Q: What stands out at this site?

A: A proline set within a helix, with leucines and a methionine nearby. It belongs to the target, a bacterial nucleotidyltransferase substrate binding protein of the HI0074 family, and the binder is a nanobody. All structures and binding outcomes here are computed predictions, with no assay behind them.

Q: These are the sequences, each numbered sequentially rather than by an antibody scheme.

Target: MTDIDTQFLERCIQALGRALTFLQDSEPDSIEYEMYRSACIKEFEIILEQSGKLLKKTLKPYFHSNKAADKLIFKDIFRQAALHSIISLEETERWLNYRDNRNTTAHDYGLGFAEDTLKVLPQFIMDAKSLVIAIDKQNQHD

Starting nanobody: QVQLQESGGGLVQPGGSLRLSCAASGTIFRRNVLGWYRQAPGKERELVASIITKSIISYAESVEGRFTISRDNVKNTLYLQMNSLKPEDTAMYYCRDFISESWGQGTQVTVSS

Modelled complex:
Amino acid sequence: MTDIDTQFLERCIQALGRALTFLQDSEPDSIEYEMYRSACIKEFEIILEQSGKLLKKTLKPYFHSNKAADKLIFKDIFRQAALHSIISLEETERWLNYRDNRNTTAHDYGLGFAEDTLKVLPQFIMDAKSLVIAIDKQNQHD
Amino acid sequence: QVQLQESGGGLVQPGGSLRLSCAASGTIFRRNVLGWYRQAPGKERELVASIITKSIISYAESVEGRFTISRDNVKNTLYLQMNSLKPEDTAMYYCRDFISESWGQGTQVTVSS
Repeated sequence: MTDIDTQFLERCIQALGRALTFLQDSEPDSIEYEMYRSACIKEFEIILEQSGKLLKKTLKPYFHSNKAADKLIFKDIFRQAALHSIISLEETERWLNYRDNRNTTAHDYGLGFAEDTLKVLPQFIMDAKSLVIAIDKQNQHD
Repeated sequence: QVQLQESGGGLVQPGGSLRLSCAASGTIFRRNVLGWYRQAPGKERELVASIITKSIISYAESVEGRFTISRDNVKNTLYLQMNSLKPEDTAMYYCRDFISESWGQGTQVTVSS
């Protein structure tokens, strides 16, 4: 079996956590607030992409061919992970909503959408950390 | 090491109020991103409220308008003001630091019907 490397994803989760603590201490109208908000949003997007990528790799053994697994889109990746009990149904619902939130933010509907994304980040950090643990469990060998 | 201690739980009648507190302490970690979870018997822990700033706050739909989260950055203490309590709010309430993954020991809230 091939070990899946989660180190980059873990570093991104740490970066998001750090950016959140700095955002928490920043004045809302300050340039520092704007800088940390942008960092939070960027890390959210990177973590979302990396989570889908690594989870797809984790799912490959359950498919007839690597080509079948490679055709999975983001939401299908997470639904398949739930079917194989890698993540819970509640986690899966949140991951699907995170994907929808990312698409809304990318459309640049102004500061309101960026602020809505910030609201989900505390839970998102926890879900991302849990996903790393779930991926690591799938890689465990004696 | 971040240490979290909840207090303020108790027995209250429907329509009553309680204020929960969570004191956070640690030697290195100055800033915590804190929130409240609750767990009713036989249920999974659910997010009740989280706060980043006074203007960036998230509530579970079931408590919005009744519960208010706040944070005292000087004392490093998180609060949950719970008003208009209902029997379905009966649960163990936990403070959590989203950064360190620390949980408090919990404080029981019981709303008698």

What does R31I do in the nanobody's CDR1, where Arg31 only grazes the target's Thr21 and Gln24?

A: Predicted binding is greatly reduced, so the starting design remains the parent. Ile31 brushes only Gln24. Elsewhere, binder Val33 leaves target Pro122, and binder Tyr37 trades its hydrogen bond to target Gln123 for packing on Met126. A branched, hydrophobic side chain at this polar edge may shift the fit.

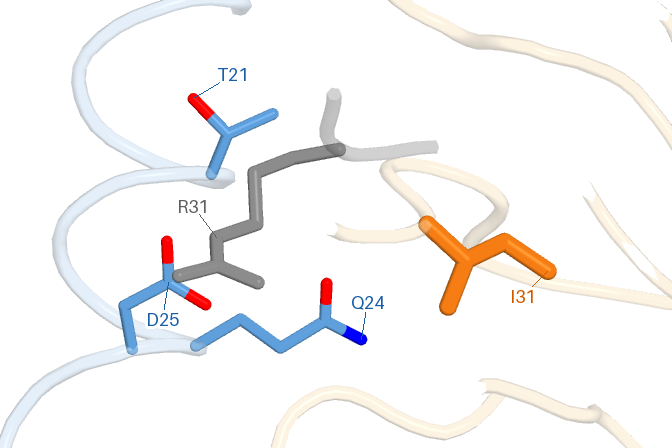
R31I beside target Thr21, Gln24 and Asp25, with the old side chain gray, the new one orange and target residues blue. In every panel, a dashed line is a polar contact in that particular model; the description keeps to bonds found in a majority of the models.

Q: And I28P, at a CDR1 isoleucine with no lasting target contact?

A: This candidate outperforms the parent in silico and replaces it. Pro28 makes no steady contact either, so contacts do not explain the gain. Proline may steady the loop.

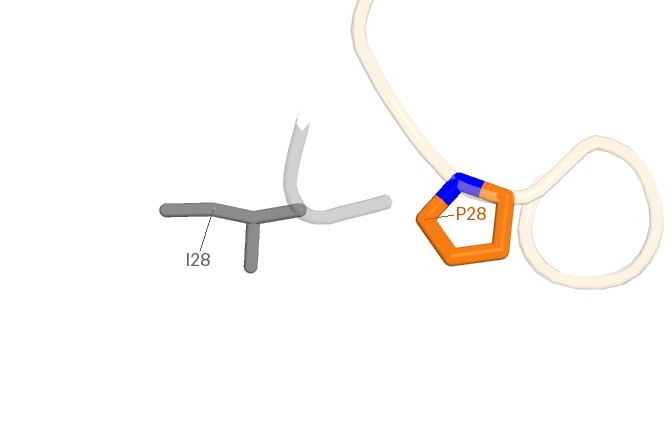
I28P, with the old binder laid onto the new pose and no target residue close enough to draw.

Q: In CDR2, Ile52 rests against the target's Leu20, Gln24 and Pro122. What about I52S?

A: It is predicted to bind far worse and is dropped. No reliable pose emerges, probably because small, polar serine leaves a largely hydrophobic patch unfilled.

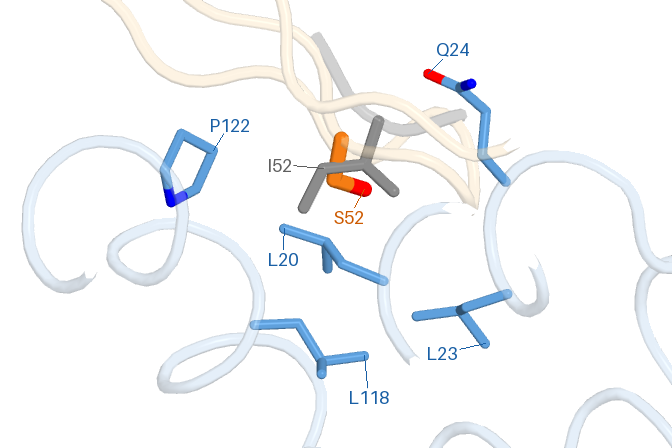
I52S laid onto the earlier design's pose, with target Leu20, Leu23, Gln24, Leu118 and Pro122.

Q: The parent's Arg31 skims target Thr21. How does R31S fare?

A: Predicted binding is essentially unchanged, and Arg31 stays. Serine also skims Thr21, while binder Ile56 picks up target Glu115. Arginine's charge seems dispensable, suggesting that the earlier penalty comes from isoleucine itself.

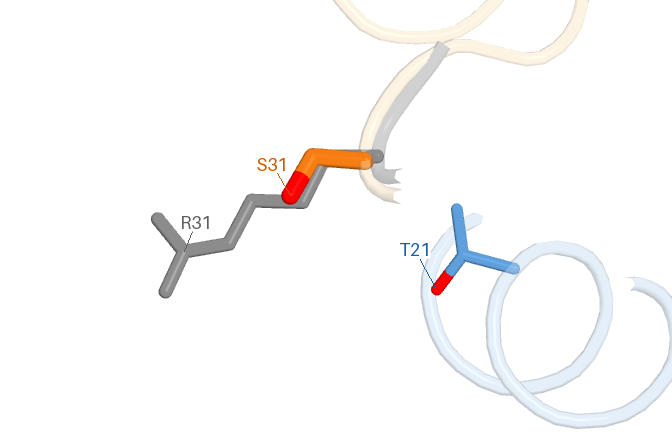
R31S beside target Thr21.

Q: CDR3's Phe98 lies on target Pro122 and Met126, its backbone hydrogen-bonded to Lys129. What happens with F98I?

A: The mutation is predicted to be severely damaging and is discarded. Ile98 retains only Pro122, and binder Tyr37 loses its bond to target Gln123. A new salt bridge from binder Arg31 to target Asp25 does not compensate. Isoleucine probably cannot cover the surface that the ring spans.

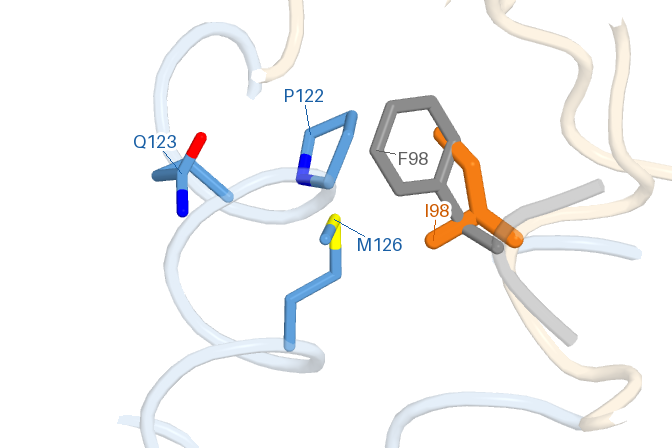
F98I with target Pro122, Gln123 and Met126.

Q: What about N32I in CDR1, where Asn32 hydrogen-bonds through its backbone to target Gln24?

A: It is predicted to bind better and joins I28P in the parent. The backbone bond persists, while binder Leu47 now meets target Gln123 and binder Ile56 meets target Tyr33. The benefit may be indirect, through the way the loop sits.

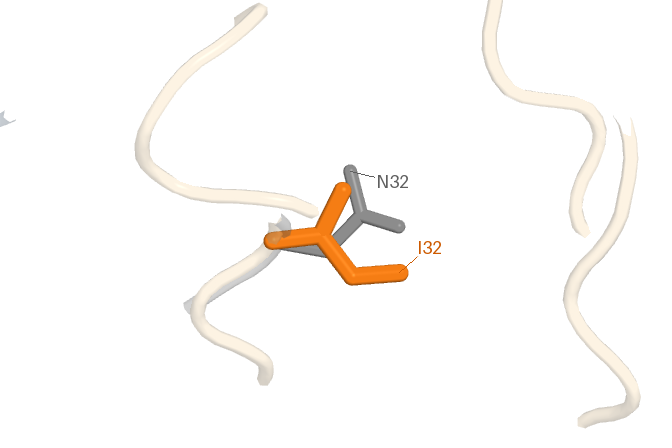
N32I, with no target residue near enough to show.

Q: Glu101 in CDR3 touches target Met126 and Lys129 and forms a salt bridge with the lysine. And E101D?

A: It is predicted to be tolerated, without gain, so Glu101 remains. The shorter aspartate keeps Met126 but loses Lys129, and the Leu47 contact with target Gln123 goes too. The salt bridge appears to contribute little.

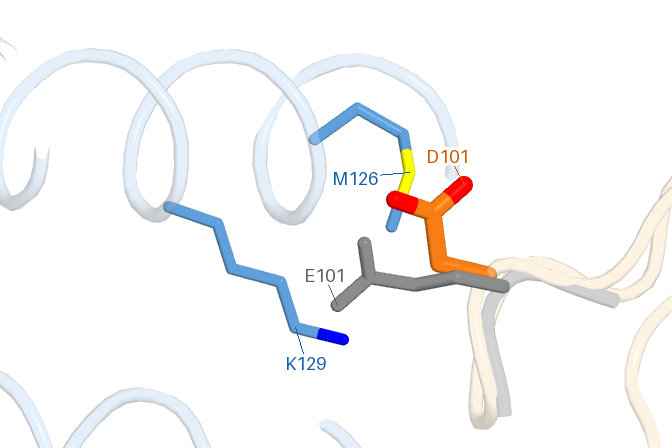
E101D with target Met126 and Lys129.

Q: How about I57K, at a CDR2 residue that just brushes target Lys119?

A: The candidate is level with the parent in silico and is not adopted. Lys57 is equally marginal, and binder Ile56 loses target Tyr33. So little contact may explain why a positive charge is accepted near another lysine.

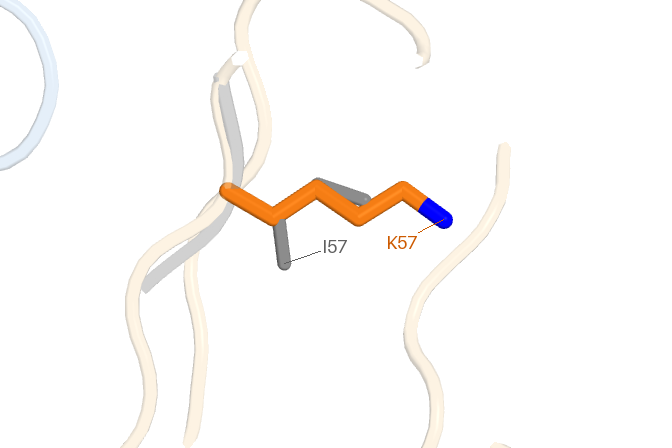
I57K, with no target residue within drawing range.

Q: What does I52F do, replacing the isoleucine that sits on target Leu20, Gln24 and Pro122?

A: It makes a much poorer predicted binder, with no dependable pose, and Ile52 stays. The ring is probably too bulky. Taken with serine, this suggests that both size and hydrophobicity matter here.

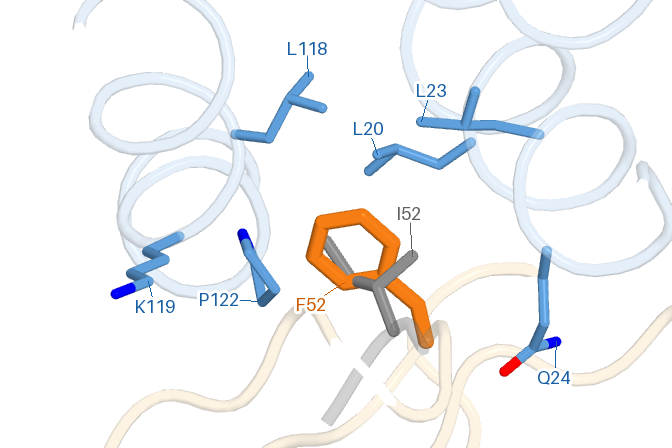
I52F among target Leu20, Leu23, Gln24, Leu118, Lys119 and Pro122.

Q: CDR1's Arg30 leans on target Asp25 and makes a backbone hydrogen bond to Gln24. What about R30M?

A: It underperforms in silico and is set aside. Met30 keeps both contacts, though binder Leu47 leaves target Gln123. Removing a positive charge beside the acidic Asp25 is a plausible cause.

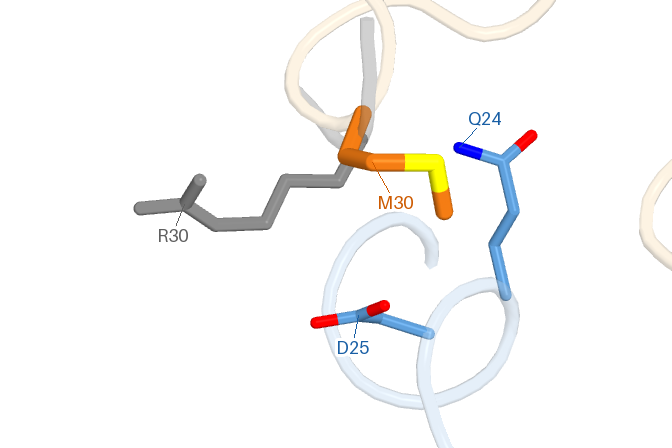
R30M beside target Gln24 and Asp25.

Q: And S58N in CDR2, where Ser58 sits against target Lys119?

A: Predicted binding hardly moves, so the parent stands. Asn58 holds the same contact, suggesting that either small polar residue fits. Leu47 again loses target Gln123, a contact that seems to matter little.

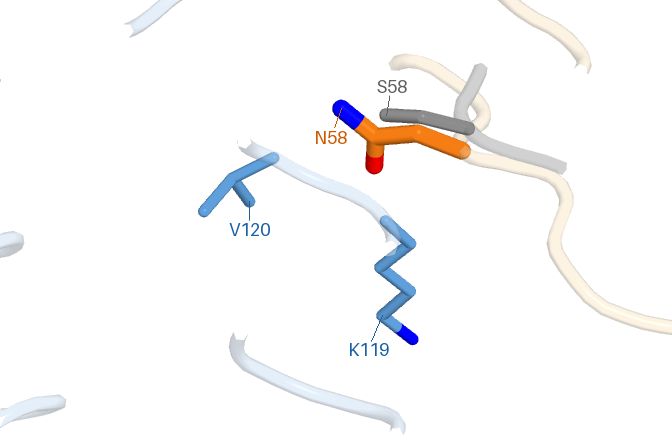
S58N with target Lys119 and Val120.

Q: CDR2's Ile56 nestles against target Tyr33, Leu118 and Lys119. How does I56P fare?

A: Predicted binding drops sharply, and the mutation is rejected. Pro56 keeps Leu118 and Lys119 but not Tyr33. Binder Ser50 also leaves target Pro122, and binder Ser58 leaves Lys119. Proline's constrained backbone may distort CDR2.

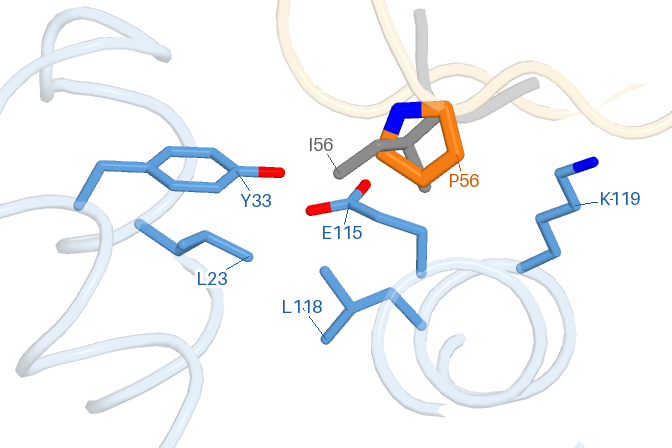
I56P with target Leu23, Tyr33, Glu115, Leu118 and Lys119.

Q: What about F98L, given that the parent's Phe98 covers target Pro122 and Met126?

A: This candidate underperforms by a wide margin in silico, so Phe98 stays. Leu98 touches both residues and gains a backbone bond to target Lys129, but binder Ile99 loses its own bond to that lysine, and Glu101 leaves Met126. As with isoleucine, an aliphatic chain seems a poor substitute for the broad, flat ring.

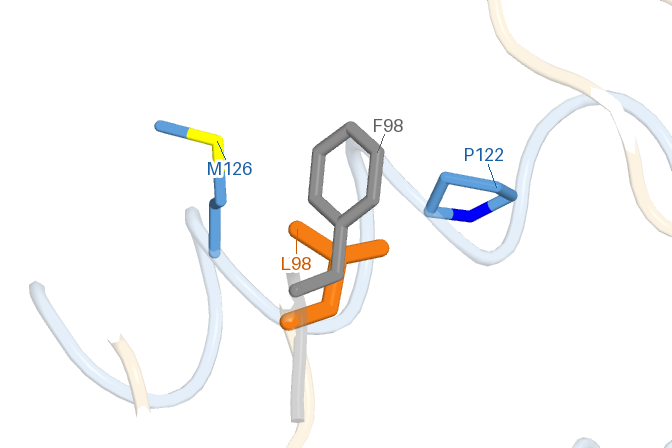
F98L against target Pro122 and Met126.

Q: And R30K, at the arginine that contacts target Gln24 and Asp25?

A: It is predicted to bind about as well as the parent, which keeps Arg30. Lysine preserves both contacts. Since uncharged methionine does so too yet fares worse, positive charge is probably what counts.

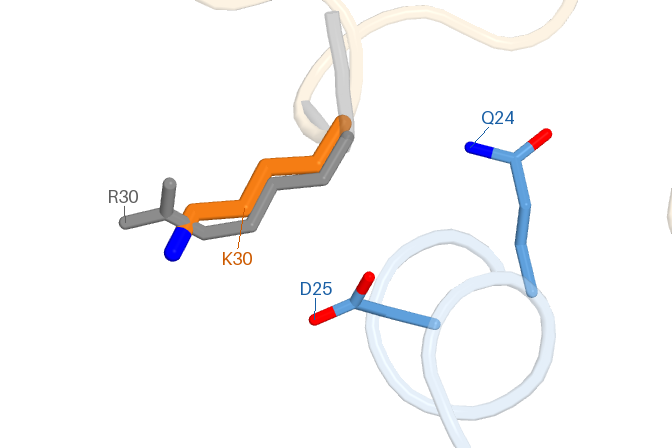
R30K beside target Gln24 and Asp25.

Q: What does I56V do to the isoleucine lying on target Tyr33, Leu118 and Lys119?

A: It is predicted to be tolerated but no better, and Ile56 remains. Valine keeps Leu118 and Lys119 and gives up Tyr33. That contact therefore looks optional, supporting a backbone explanation for proline's penalty.

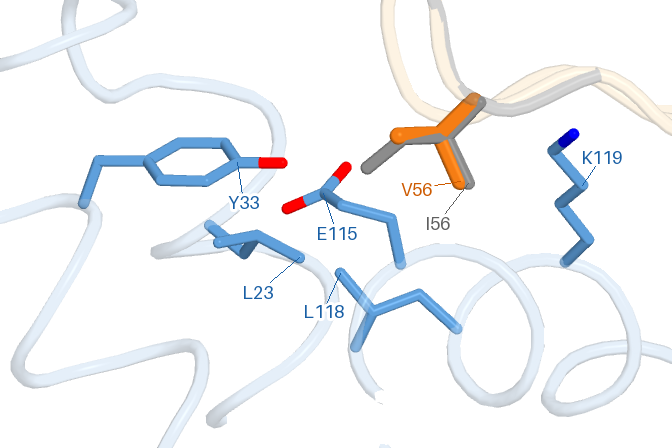
I56V with target Leu23, Tyr33, Glu115, Leu118 and Lys119.

Q: How about S55T, where CDR2's Ser55 grazes target Lys119?

A: Predicted binding is about the same, and the parent is retained. Thr55 likewise only grazes Lys119, so its extra methyl probably has little to touch.

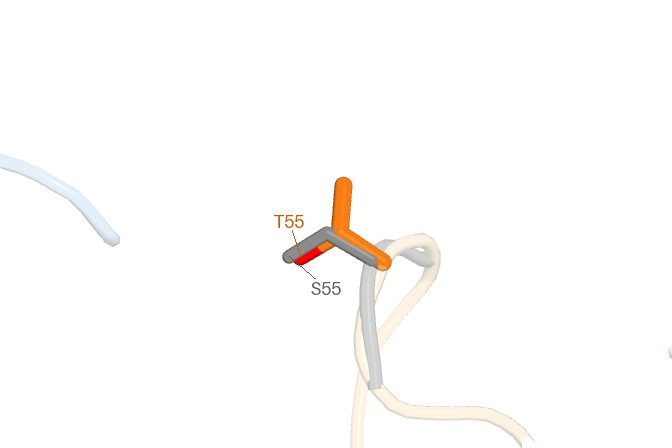
S55T, with no target residue close enough to appear.

Q: Which design comes out best?

A: The one carrying I28P+N32I, predicted to bind far better than the start and with a confidently modelled interface.

Its sequence is: QVQLQESGGGLVQPGGSLRLSCAASGTPFRRIVLGWYRQAPGKERELVASIITKSIISYAESVEGRFTISRDNVKNTLYLQMNSLKPEDTAMYYCRDFISESWGQGTQVTVSS

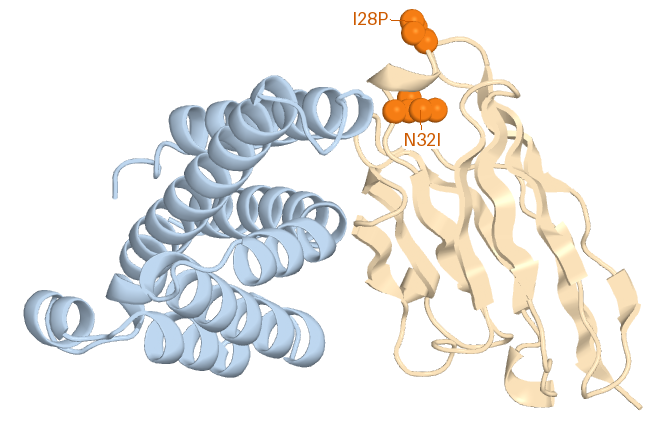
The final complex, with the target pale blue, the binder pale orange and the side chains at I28P and N32I as orange spheres.

Q: What does this target want from a binder?

A: The predictions favor hydrophobic cover around target Pro122, with binder Ile52 reaching toward Leu20 and the aromatic Phe98 toward Met126. They favor isoleucine or valine at binder position 56, against target Leu118 and Lys119, and arginine or lysine at position 30, beside target Asp25. Backbone hydrogen bonds to target Gln24 and Lys129 border this core. In CDR1, Pro28 and Ile32 are preferred, perhaps for loop shape.

Binder positions 55, 57, 58 and 101 accept the substitutions tried. The changes to avoid are serine or phenylalanine at 52, isoleucine or leucine at 98, proline at 56, isoleucine at 31 and, less severely, methionine at 30.